# Side-chain swaps in a minibinder against the flagellar chaperone FliS

The surface in question is a mostly helical face of FliS, a flagellar secretion chaperone from Bacillota. It mixes leucines and aromatic side chains with polar and acidic ones, and takes in a short stretch of loop. The binder is a helical protein of 84 residues.

Target: MRGNPYQQYKNTQIQTASQERLLIMLYEGAIKFTNQGKLAFEEEKYDNANELIKRAQDIVNELMISLDFNSGEVAGNLFALYEYIYHQLVQANIKKDTSILDEVTGLLTSLKETWVQALTSTKMQSKGEMGV

Starting binder: MKKKKLKKLLKKIKKKIKDMKDPEEISKAAMEFVEELIKEGFSPSEILQASLKVMAFLFAEHGFDMSGAISDPLDKALEILRSQ

Predicted complex (target, then binder):
């Protein structure tokens, strides 16, 4: 029950509070840049759109690098999902296809909402465990 | 319109798994949910989004340690996405 419980408990409380907010901010940033890229495509400002979408790619890459594979079985699923989103952002740039950006926004919004819902749950907070 | 049907199926699976205690029963129910979405012709993106909503529900109702119950259903959804 208490292999290294003091340090684990302390780290969970501190890391969860700060990492949760950082994670939400990363999702919000990726959504913002993706939406701005979509608007730039619609205005035929292709260089601007490409730069904005690459910003979104950078954030998704940060999400992949930040994954803690020790956080449970879903870490692999999350990595594969982020990898798909990254790929779709690359494809949207190549194809200039705003429908791909709508797909990306939907997935990122669902991920953000998942973590917001999990973080506000007293059951999750009482257990103190959270994957990225 | 398929979006109303997706919300109905989501409500159904959430209601079904709410009182389940066995991770294997939850995993089977969630897999059936994913397979139903496939049969109904939902896009891979829609199936993934719906599966993520089921995962969030499991976090809220059963705690994070039950998140493993959704892993196989999520793998199925990702497999469809990659096979495109």
């Amino acid at each position: 029950m208490r292999g290294n419980p003091y340090q684990q408990y302390k780290n969970t409380q501190i890391q969860t509070a700060s990492q949760e907010r950082l994670l939400i901010m990363l999702y919000e940033g990726a959504i913002k840049f993706t939406n701005q890229g979509k608007l730039a495509f619609e205005e035929e400002k292709y260089d601007n759109a490409n730069e904005l979408i690459k910003r979104a790619q950078d954030i998704v890459n940060e999400l992949m690098i930040s994954l803690d594979f020790n956080s449970g079985e879903v870490a692999g699923n999350l990595f594969a999902l982020y990898e798909y989103i990254y790929h779709q952002l690359v494809q949207a740039n190549i194809k200039k296809d705003t429908s791909i950006l709508d797909e990306v926004t939907g997935l990122l919004t669902s991920l953000k909402e998942t973590w917001v819902q999990a973080l506000t749950s007293t059951k999750m907070q009482s257990k103190g465990e959270m994957g990225v | 319109m398929k979006k109303k049907k997706l919300k109905k199926l989501l409500k159904k699976i959430k209601k079904k798994i709410k009182d389940m205690k066995d991770p294997e029963e939850i995993s089977k129910a969630a897999m059936e949910f994913v397979e139903e979405l496939i049969k109904e012709g939902f896009s891979p993106s829609e199936i993934l989004q719906a599966s993520l909503k089921v995962m969030a529900f499991l976090f809220a109702e059963h705690g994070f340690d039950m998140s493993g119950a959704i892993s196989d259903p999520l793998d199925k959804a990702l497999e469809i996405l990659r096979s495109q």

All structures and binding effects here are computed estimates, and none has been tested at the bench. Each mutant is built on the incumbent, the best design so far, and its swaps carry forward only if it beats that design.

## Phe59→Ile/Ile80→Leu

With Phe59→Ile/Ile80→Leu, predicted binding improves, and this mutant becomes the incumbent. The starting binder has no reliable placement on FliS, so there are no old contacts to compare. Now Ile59, in binder helix 3, rests against target Ala118, while Leu80, in helix 4, makes no consistent contact. A smaller hydrophobe may seat helix 3 better, but the swaps arrive together and neither can claim the credit.

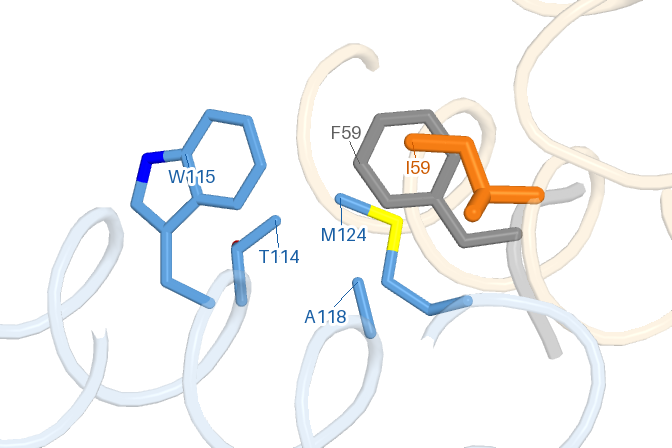
Phe59→Ile near target Thr114, Trp115, Ala118 and Met124, with the old side chain gray, the new one orange and target residues blue. Only one of the repeated predictions is pictured each time, with dashes for its possible hydrogen bonds; the text counts only contacts that most of the models share.

## Ala60→Leu

If Ala60→Leu is engineered into this binder, FliS is expected to find it a looser partner. Alanine at this helix 3 position only grazes target Ser121, and leucine does no more. The contacts don't explain the drop, though extra bulk may be awkward beside this polar patch. Ala60 stays.

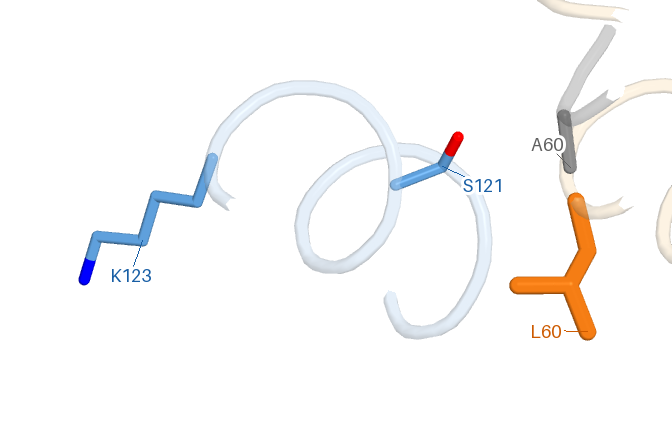
Ala60→Leu beside target Ser121 and Lys123.

## Gln49→Lys

In silico, Gln49→Lys should raise affinity substantially, and it is carried forward. The glutamine in helix 3 lies against target Ser110, whereas lysine reaches across Gly106 and Leu107 as well. No salt bridge appears, so the gain plausibly comes from lysine's long hydrocarbon stem lying along the target helix, where glycine leaves room.

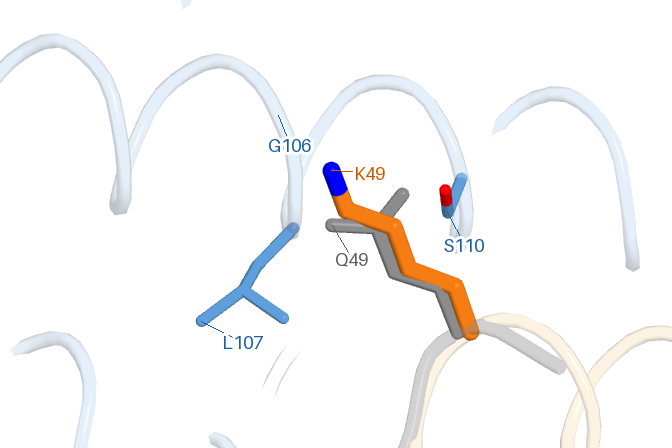
Gln49→Lys with target Gly106, Leu107 and Ser110.

## Leu48→Val

The Leu48→Val mutant's affinity is estimated to be higher than the incumbent's, so it takes over. Leucine at this helix 3 position contacts target Leu81, and the shorter valine contacts both that residue and Leu107. A compact side chain probably nestles better between them. The gain comes even though binder Asp75 loses a hydrogen bond to target Asn77 and binder Leu78 leaves target Ala80.

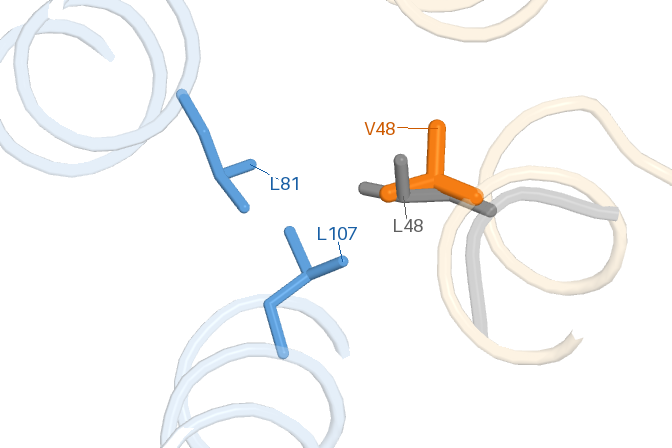
Leu48→Val with target Leu81 and Leu107.

## Leu74→Phe

For Leu74→Phe, the prediction is that binding worsens. Both side chains sit against target Asn77 from helix 4, but with the ring present, binder Ser71 loses its backbone hydrogen bond to Asn77 and binder Lys49 slips off target Gly106. The larger group may nudge the helix out of position. Leu74 is kept.

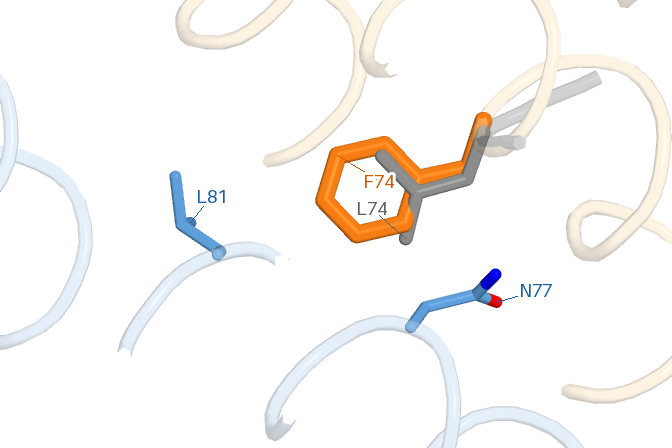
Leu74→Phe near target Asn77 and Leu81.

## Ser45→Thr

With Ser45→Thr, modeled binding holds steady, and the incumbent stands. Serine in helix 3 only brushes target Glu103 and Leu107. Threonine hydrogen-bonds to the first and packs against the second, and binder Arg82 gains a salt bridge to target Glu83. Polar contacts must compete with water, which may be why these bring no net benefit.

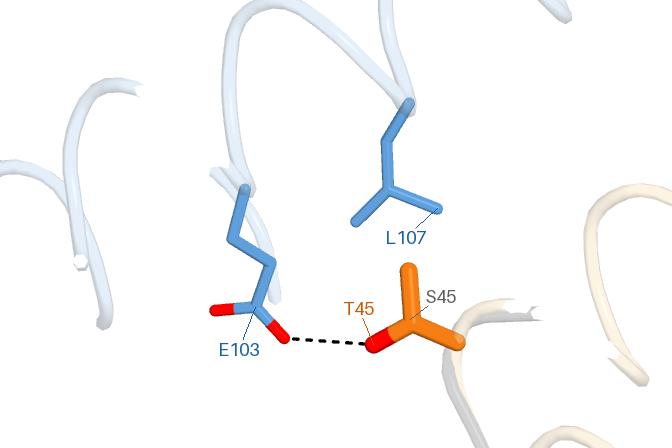
Ser45→Thr beside target Glu103 and Leu107.

## Phe57→Asn

If Phe57→Asn is introduced, FliS is predicted to find the binder an essentially unchanged partner. Either side chain on helix 3 makes only glancing contact with target Gln117. Indifference to so large a change in chemistry suggests that the position lies at the margin of the interface. The swap is not adopted.

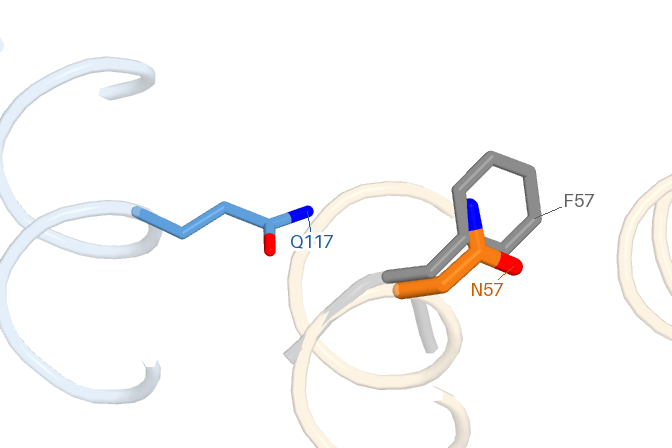
Phe57→Asn next to target Gln117.

## Gly68→Asp

In silico, Gly68→Asp should leave affinity about where it is, so Gly68 stays. The glycine in helix 4 hardly meets the target's loop at Glu73. Aspartate presses against that residue and hydrogen-bonds to its backbone, but also brings two negative charges together. The attraction and repulsion may roughly cancel.

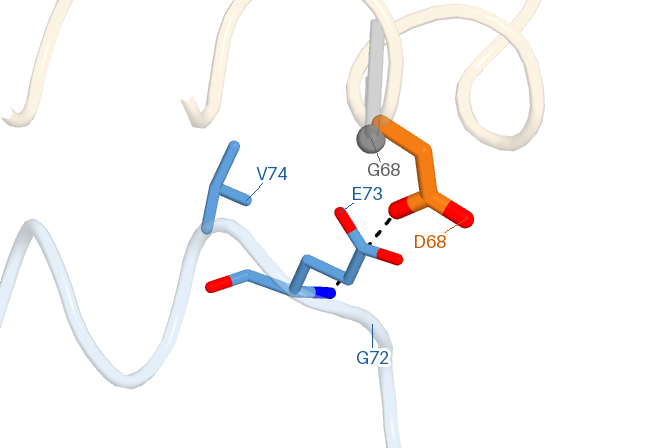
Gly68→Asp by target Gly72, Glu73 and Val74.

## Glu25→Asp

The Glu25→Asp mutant's affinity is estimated to be close to the incumbent's, and it is set aside. This helix 2 position has no persistent contact with FliS in either form, and the charge is conserved. Binder Lys49 does come off target Gly106, which suggests that this particular contact is dispensable.

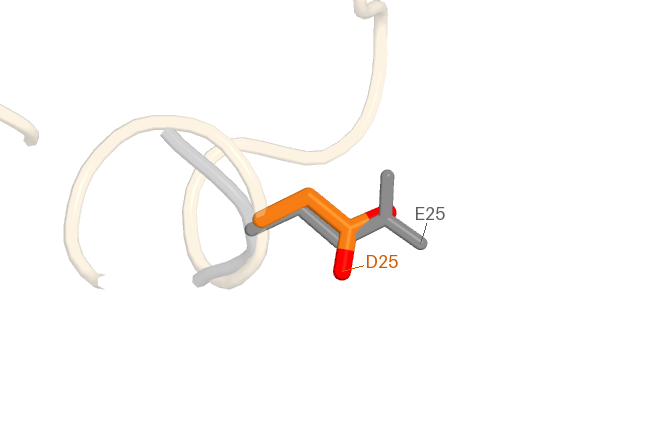
Glu25→Asp, with no target residue close enough to be drawn.

## Leu52→Tyr/Arg82→Glu

For Leu52→Tyr/Arg82→Glu, predicted binding worsens sharply, and the binder no longer has a dependable placement. In the incumbent, Leu52 of helix 3 sits against target Ser110 and Leu111, while Arg82 of helix 4 skims target Ala80 and Tyr84. Tyrosine could be too big for the first site, and glutamate could be repelled by target Glu83 near the second. The two effects can't be separated, and both swaps are dropped.

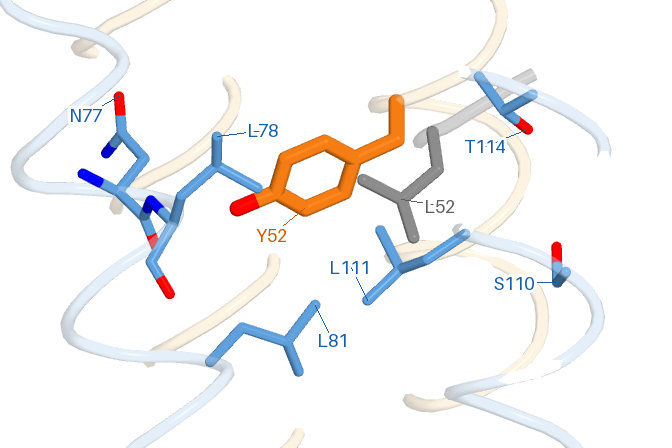
Leu52→Tyr among target Asn77, Leu81, Ser110, Leu111 and Thr114.

## Arg82→Leu/Gln84→Leu

With Arg82→Leu/Gln84→Leu, computed binding weakens greatly, and neither swap is kept. Binder Leu82 packs against target Tyr84, which the arginine only grazed. At the binder's tail, however, Gln84 had hydrogen-bonded to target Tyr84 and Glu103, and leucine finds no lasting contact there. Losing the amide is a plausible cause, though this pair doesn't isolate it.

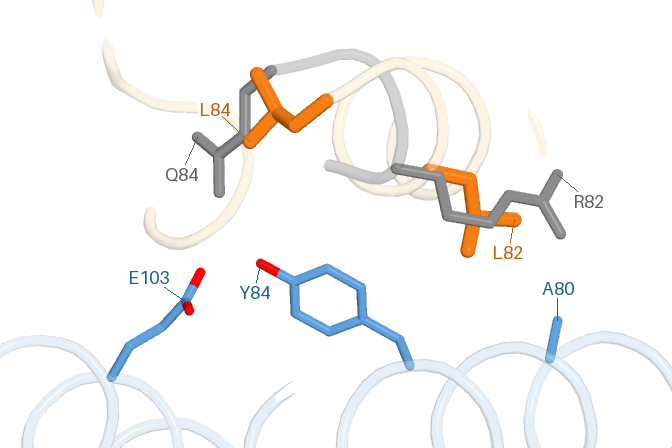
Arg82→Leu/Gln84→Leu with target Ala80, Tyr84 and Glu103.

## Ser67→Ala

If Ser67→Ala is built in, the target is expected to hold the binder about as tightly as before. Both small side chains on helix 4 just brush Val74 in the target's loop, so the hydroxyl seems to contribute little. The incumbent is unchanged.

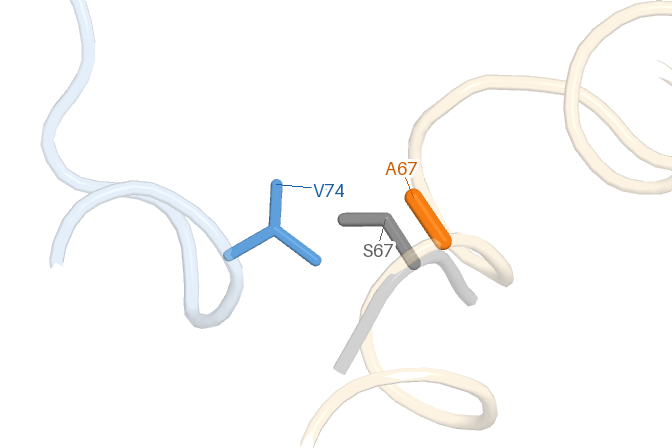
Ser67→Ala beside target Val74.

## Leu74→Tyr

In silico, Leu74→Tyr should lower affinity considerably, and it is discarded. Tyrosine still lies against target Asn77, but binder Ser71 loses its backbone hydrogen bond to that residue and binder Leu78 shifts from it to target Ala80. New links from binder Asp75 to target Asn77 and from binder Arg82 to target Glu83 don't compensate. Both aromatic swaps here break the same backbone bond, which suggests that a ring displaces helix 4.

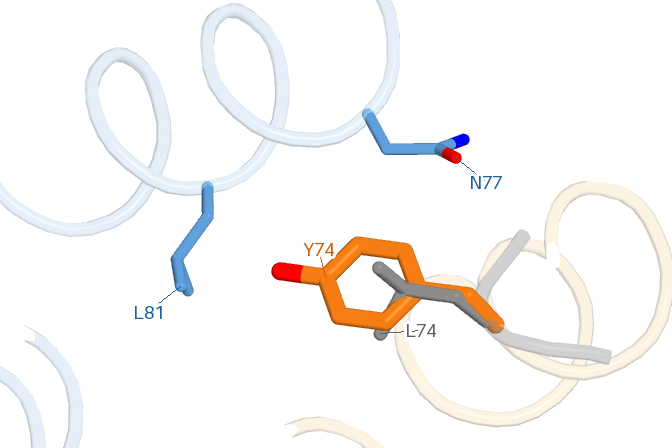
Leu74→Tyr near target Asn77 and Leu81.

## Ser45→Thr/Ala60→Val

The Ser45→Thr/Ala60→Val mutant's affinity is estimated to be lower than the incumbent's, so it goes no further. Thr45 again engages target Glu103 and Leu107. Binder Ala60, which in the incumbent makes a backbone hydrogen bond to target Gln125, gives way to a valine that leans on Gln117 and Ser121 instead. Because Ser45→Thr alone is neutral, valine is the likely liability. Together with the leucine result, this points to a preference for a small residue at 60.

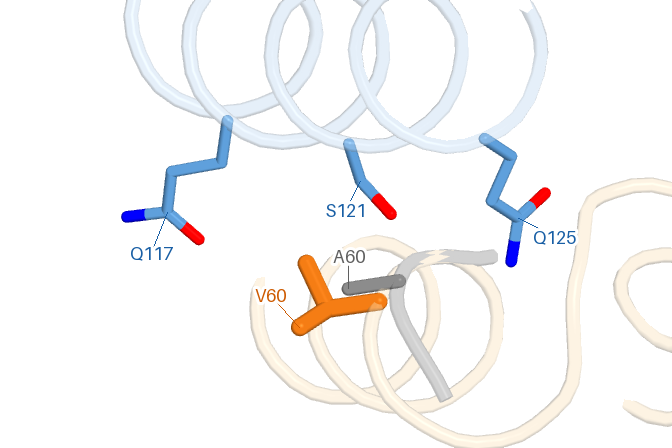
Ala60→Val with target Gln117, Ser121 and Gln125.

## Gly68→Glu/Asp75→Ala

For Gly68→Glu/Asp75→Ala, the forecast is that binding holds, and the incumbent stays. Where glycine scarcely reached the target's loop, Glu68 packs against Gly72 and Val74 and hydrogen-bonds to the backbone of Glu73 and Val74. Binder position 75, also in helix 4, only grazes target Asn77 either way.

Elsewhere, binder Met55 moves from target Val74 to Trp115, and binder Arg82 pairs with target Glu83. Against that, binder Ser71 loses a hydrogen bond to target Asn77, and binder Asp72 approaches the like charge of target Glu73. The gains and losses appear to balance.

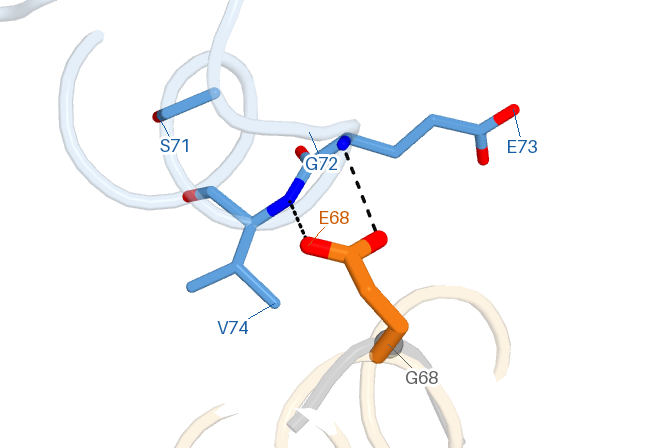
Gly68→Glu against target Ser71, Gly72, Glu73 and Val74.

## Leu52→Val/Phe64→Tyr

With Leu52→Val/Phe64→Tyr, predicted binding falls steeply, and both swaps are dropped. Val52 keeps leucine's partners, target Ser110 and Leu111, though it may fill the space less well. In helix 4, Phe64 had packed against target Trp115, whereas tyrosine hydrogen-bonds to the backbone of target Ser71 instead.

Binder Gln84 also loses its bond to target Glu103. New packing of binder Ser45 on Glu103 and a backbone bond from binder Ala60 to target Ser121 don't rescue the mutant. Giving up the aromatic contact may be costly, but either swap could be responsible.

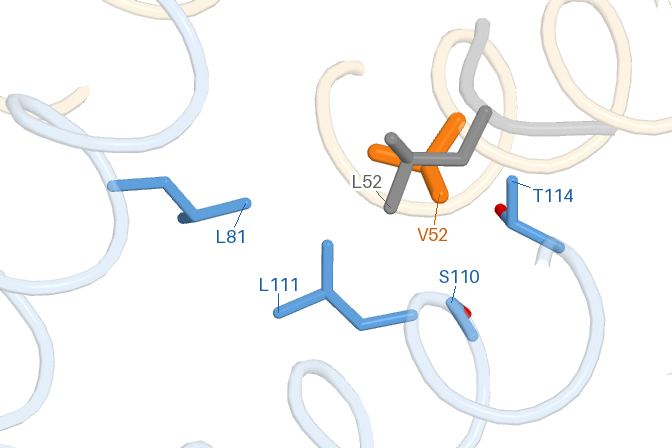
Leu52→Val among target Leu81, Ser110, Leu111 and Thr114.

## Leu81→Phe

If Leu81→Phe is engineered into the binder, FliS is expected to find it a much looser partner. Both side chains pack against target Tyr84 from the end of helix 4, but with phenylalanine, binder Gln84 loses its hydrogen bonds to target Tyr84 and Glu103. The ring probably crowds the tail out of place. Leucine is retained.

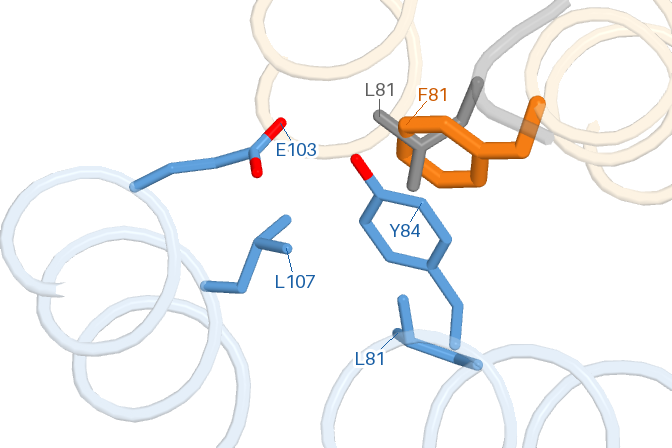
Leu81→Phe with target Leu81, Tyr84, Glu103 and Leu107.

## Val48→Glu

In silico, Val48→Glu should cut affinity drastically, and no trustworthy binding arrangement remains. The binder's valine sits against target Leu81 and Leu107. A carboxylate there would have to shed water with no charged partner to compensate, which likely explains the loss. Val48 stays.

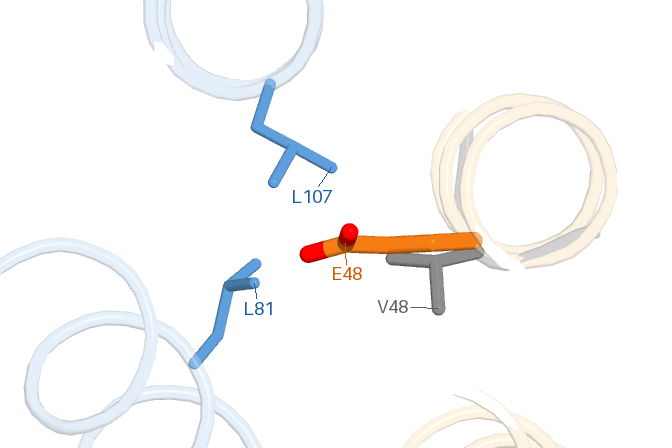
Val48→Glu laid onto the incumbent's pose, beside target Leu81 and Leu107.

## What FliS wants from a binder

The best design carries Leu48→Val/Gln49→Lys/Phe59→Ile/Ile80→Leu. It is predicted to bind far better than the starting binder, with a confidently modeled interface.

Final binder: MKKKKLKKLLKKIKKKIKDMKDPEEISKAAMEFVEELIKEGFSPSEIVKASLKVMAFLIAEHGFDMSGAISDPLDKALELLRSQ

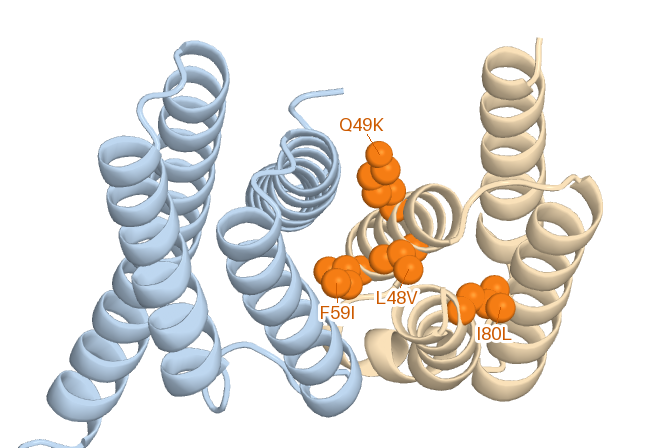
The final complex, with the target pale blue, the binder pale orange and the side chains that differ from the start as orange spheres.

On binder helix 3, the predictions favor a compact hydrophobe at 48 against target Leu81 and Leu107, and the long side chain of lysine at 49 along target Leu107 and Ser110. Leu52 covers target Ser110 and Leu111, although its replacements were tried only alongside other swaps. Binder Met55 meets target Val74, and binder Ala56 meets target Thr114 and Gln117, but neither was varied. Position 60 does best as a small alanine, with its backbone bonded to target Gln125.

On helix 4, the modeled interface uses Phe64 against target Trp115, and Ser71, Leu74 and Leu78 around target Asn77. Leucine is favored over an aromatic ring at both 74 and binder position 81, which rests on target Tyr84. The tail appears to need a polar group, since several of the poorest mutants lose the hydrogen bond from binder Gln84 to target Glu103.

The predictions argue against a negative charge at 48, extra bulk at 60 and rings at 74 or 81. The swaps tried at binder positions 25, 45, 57, 67, 68 and 75 offer no gain, even when they add hydrogen bonds. Overall, the models favor well-sized side chains on the target's leucine patch, with the hydrogen bonds to target Asn77, Tyr84 and Glu103 left intact.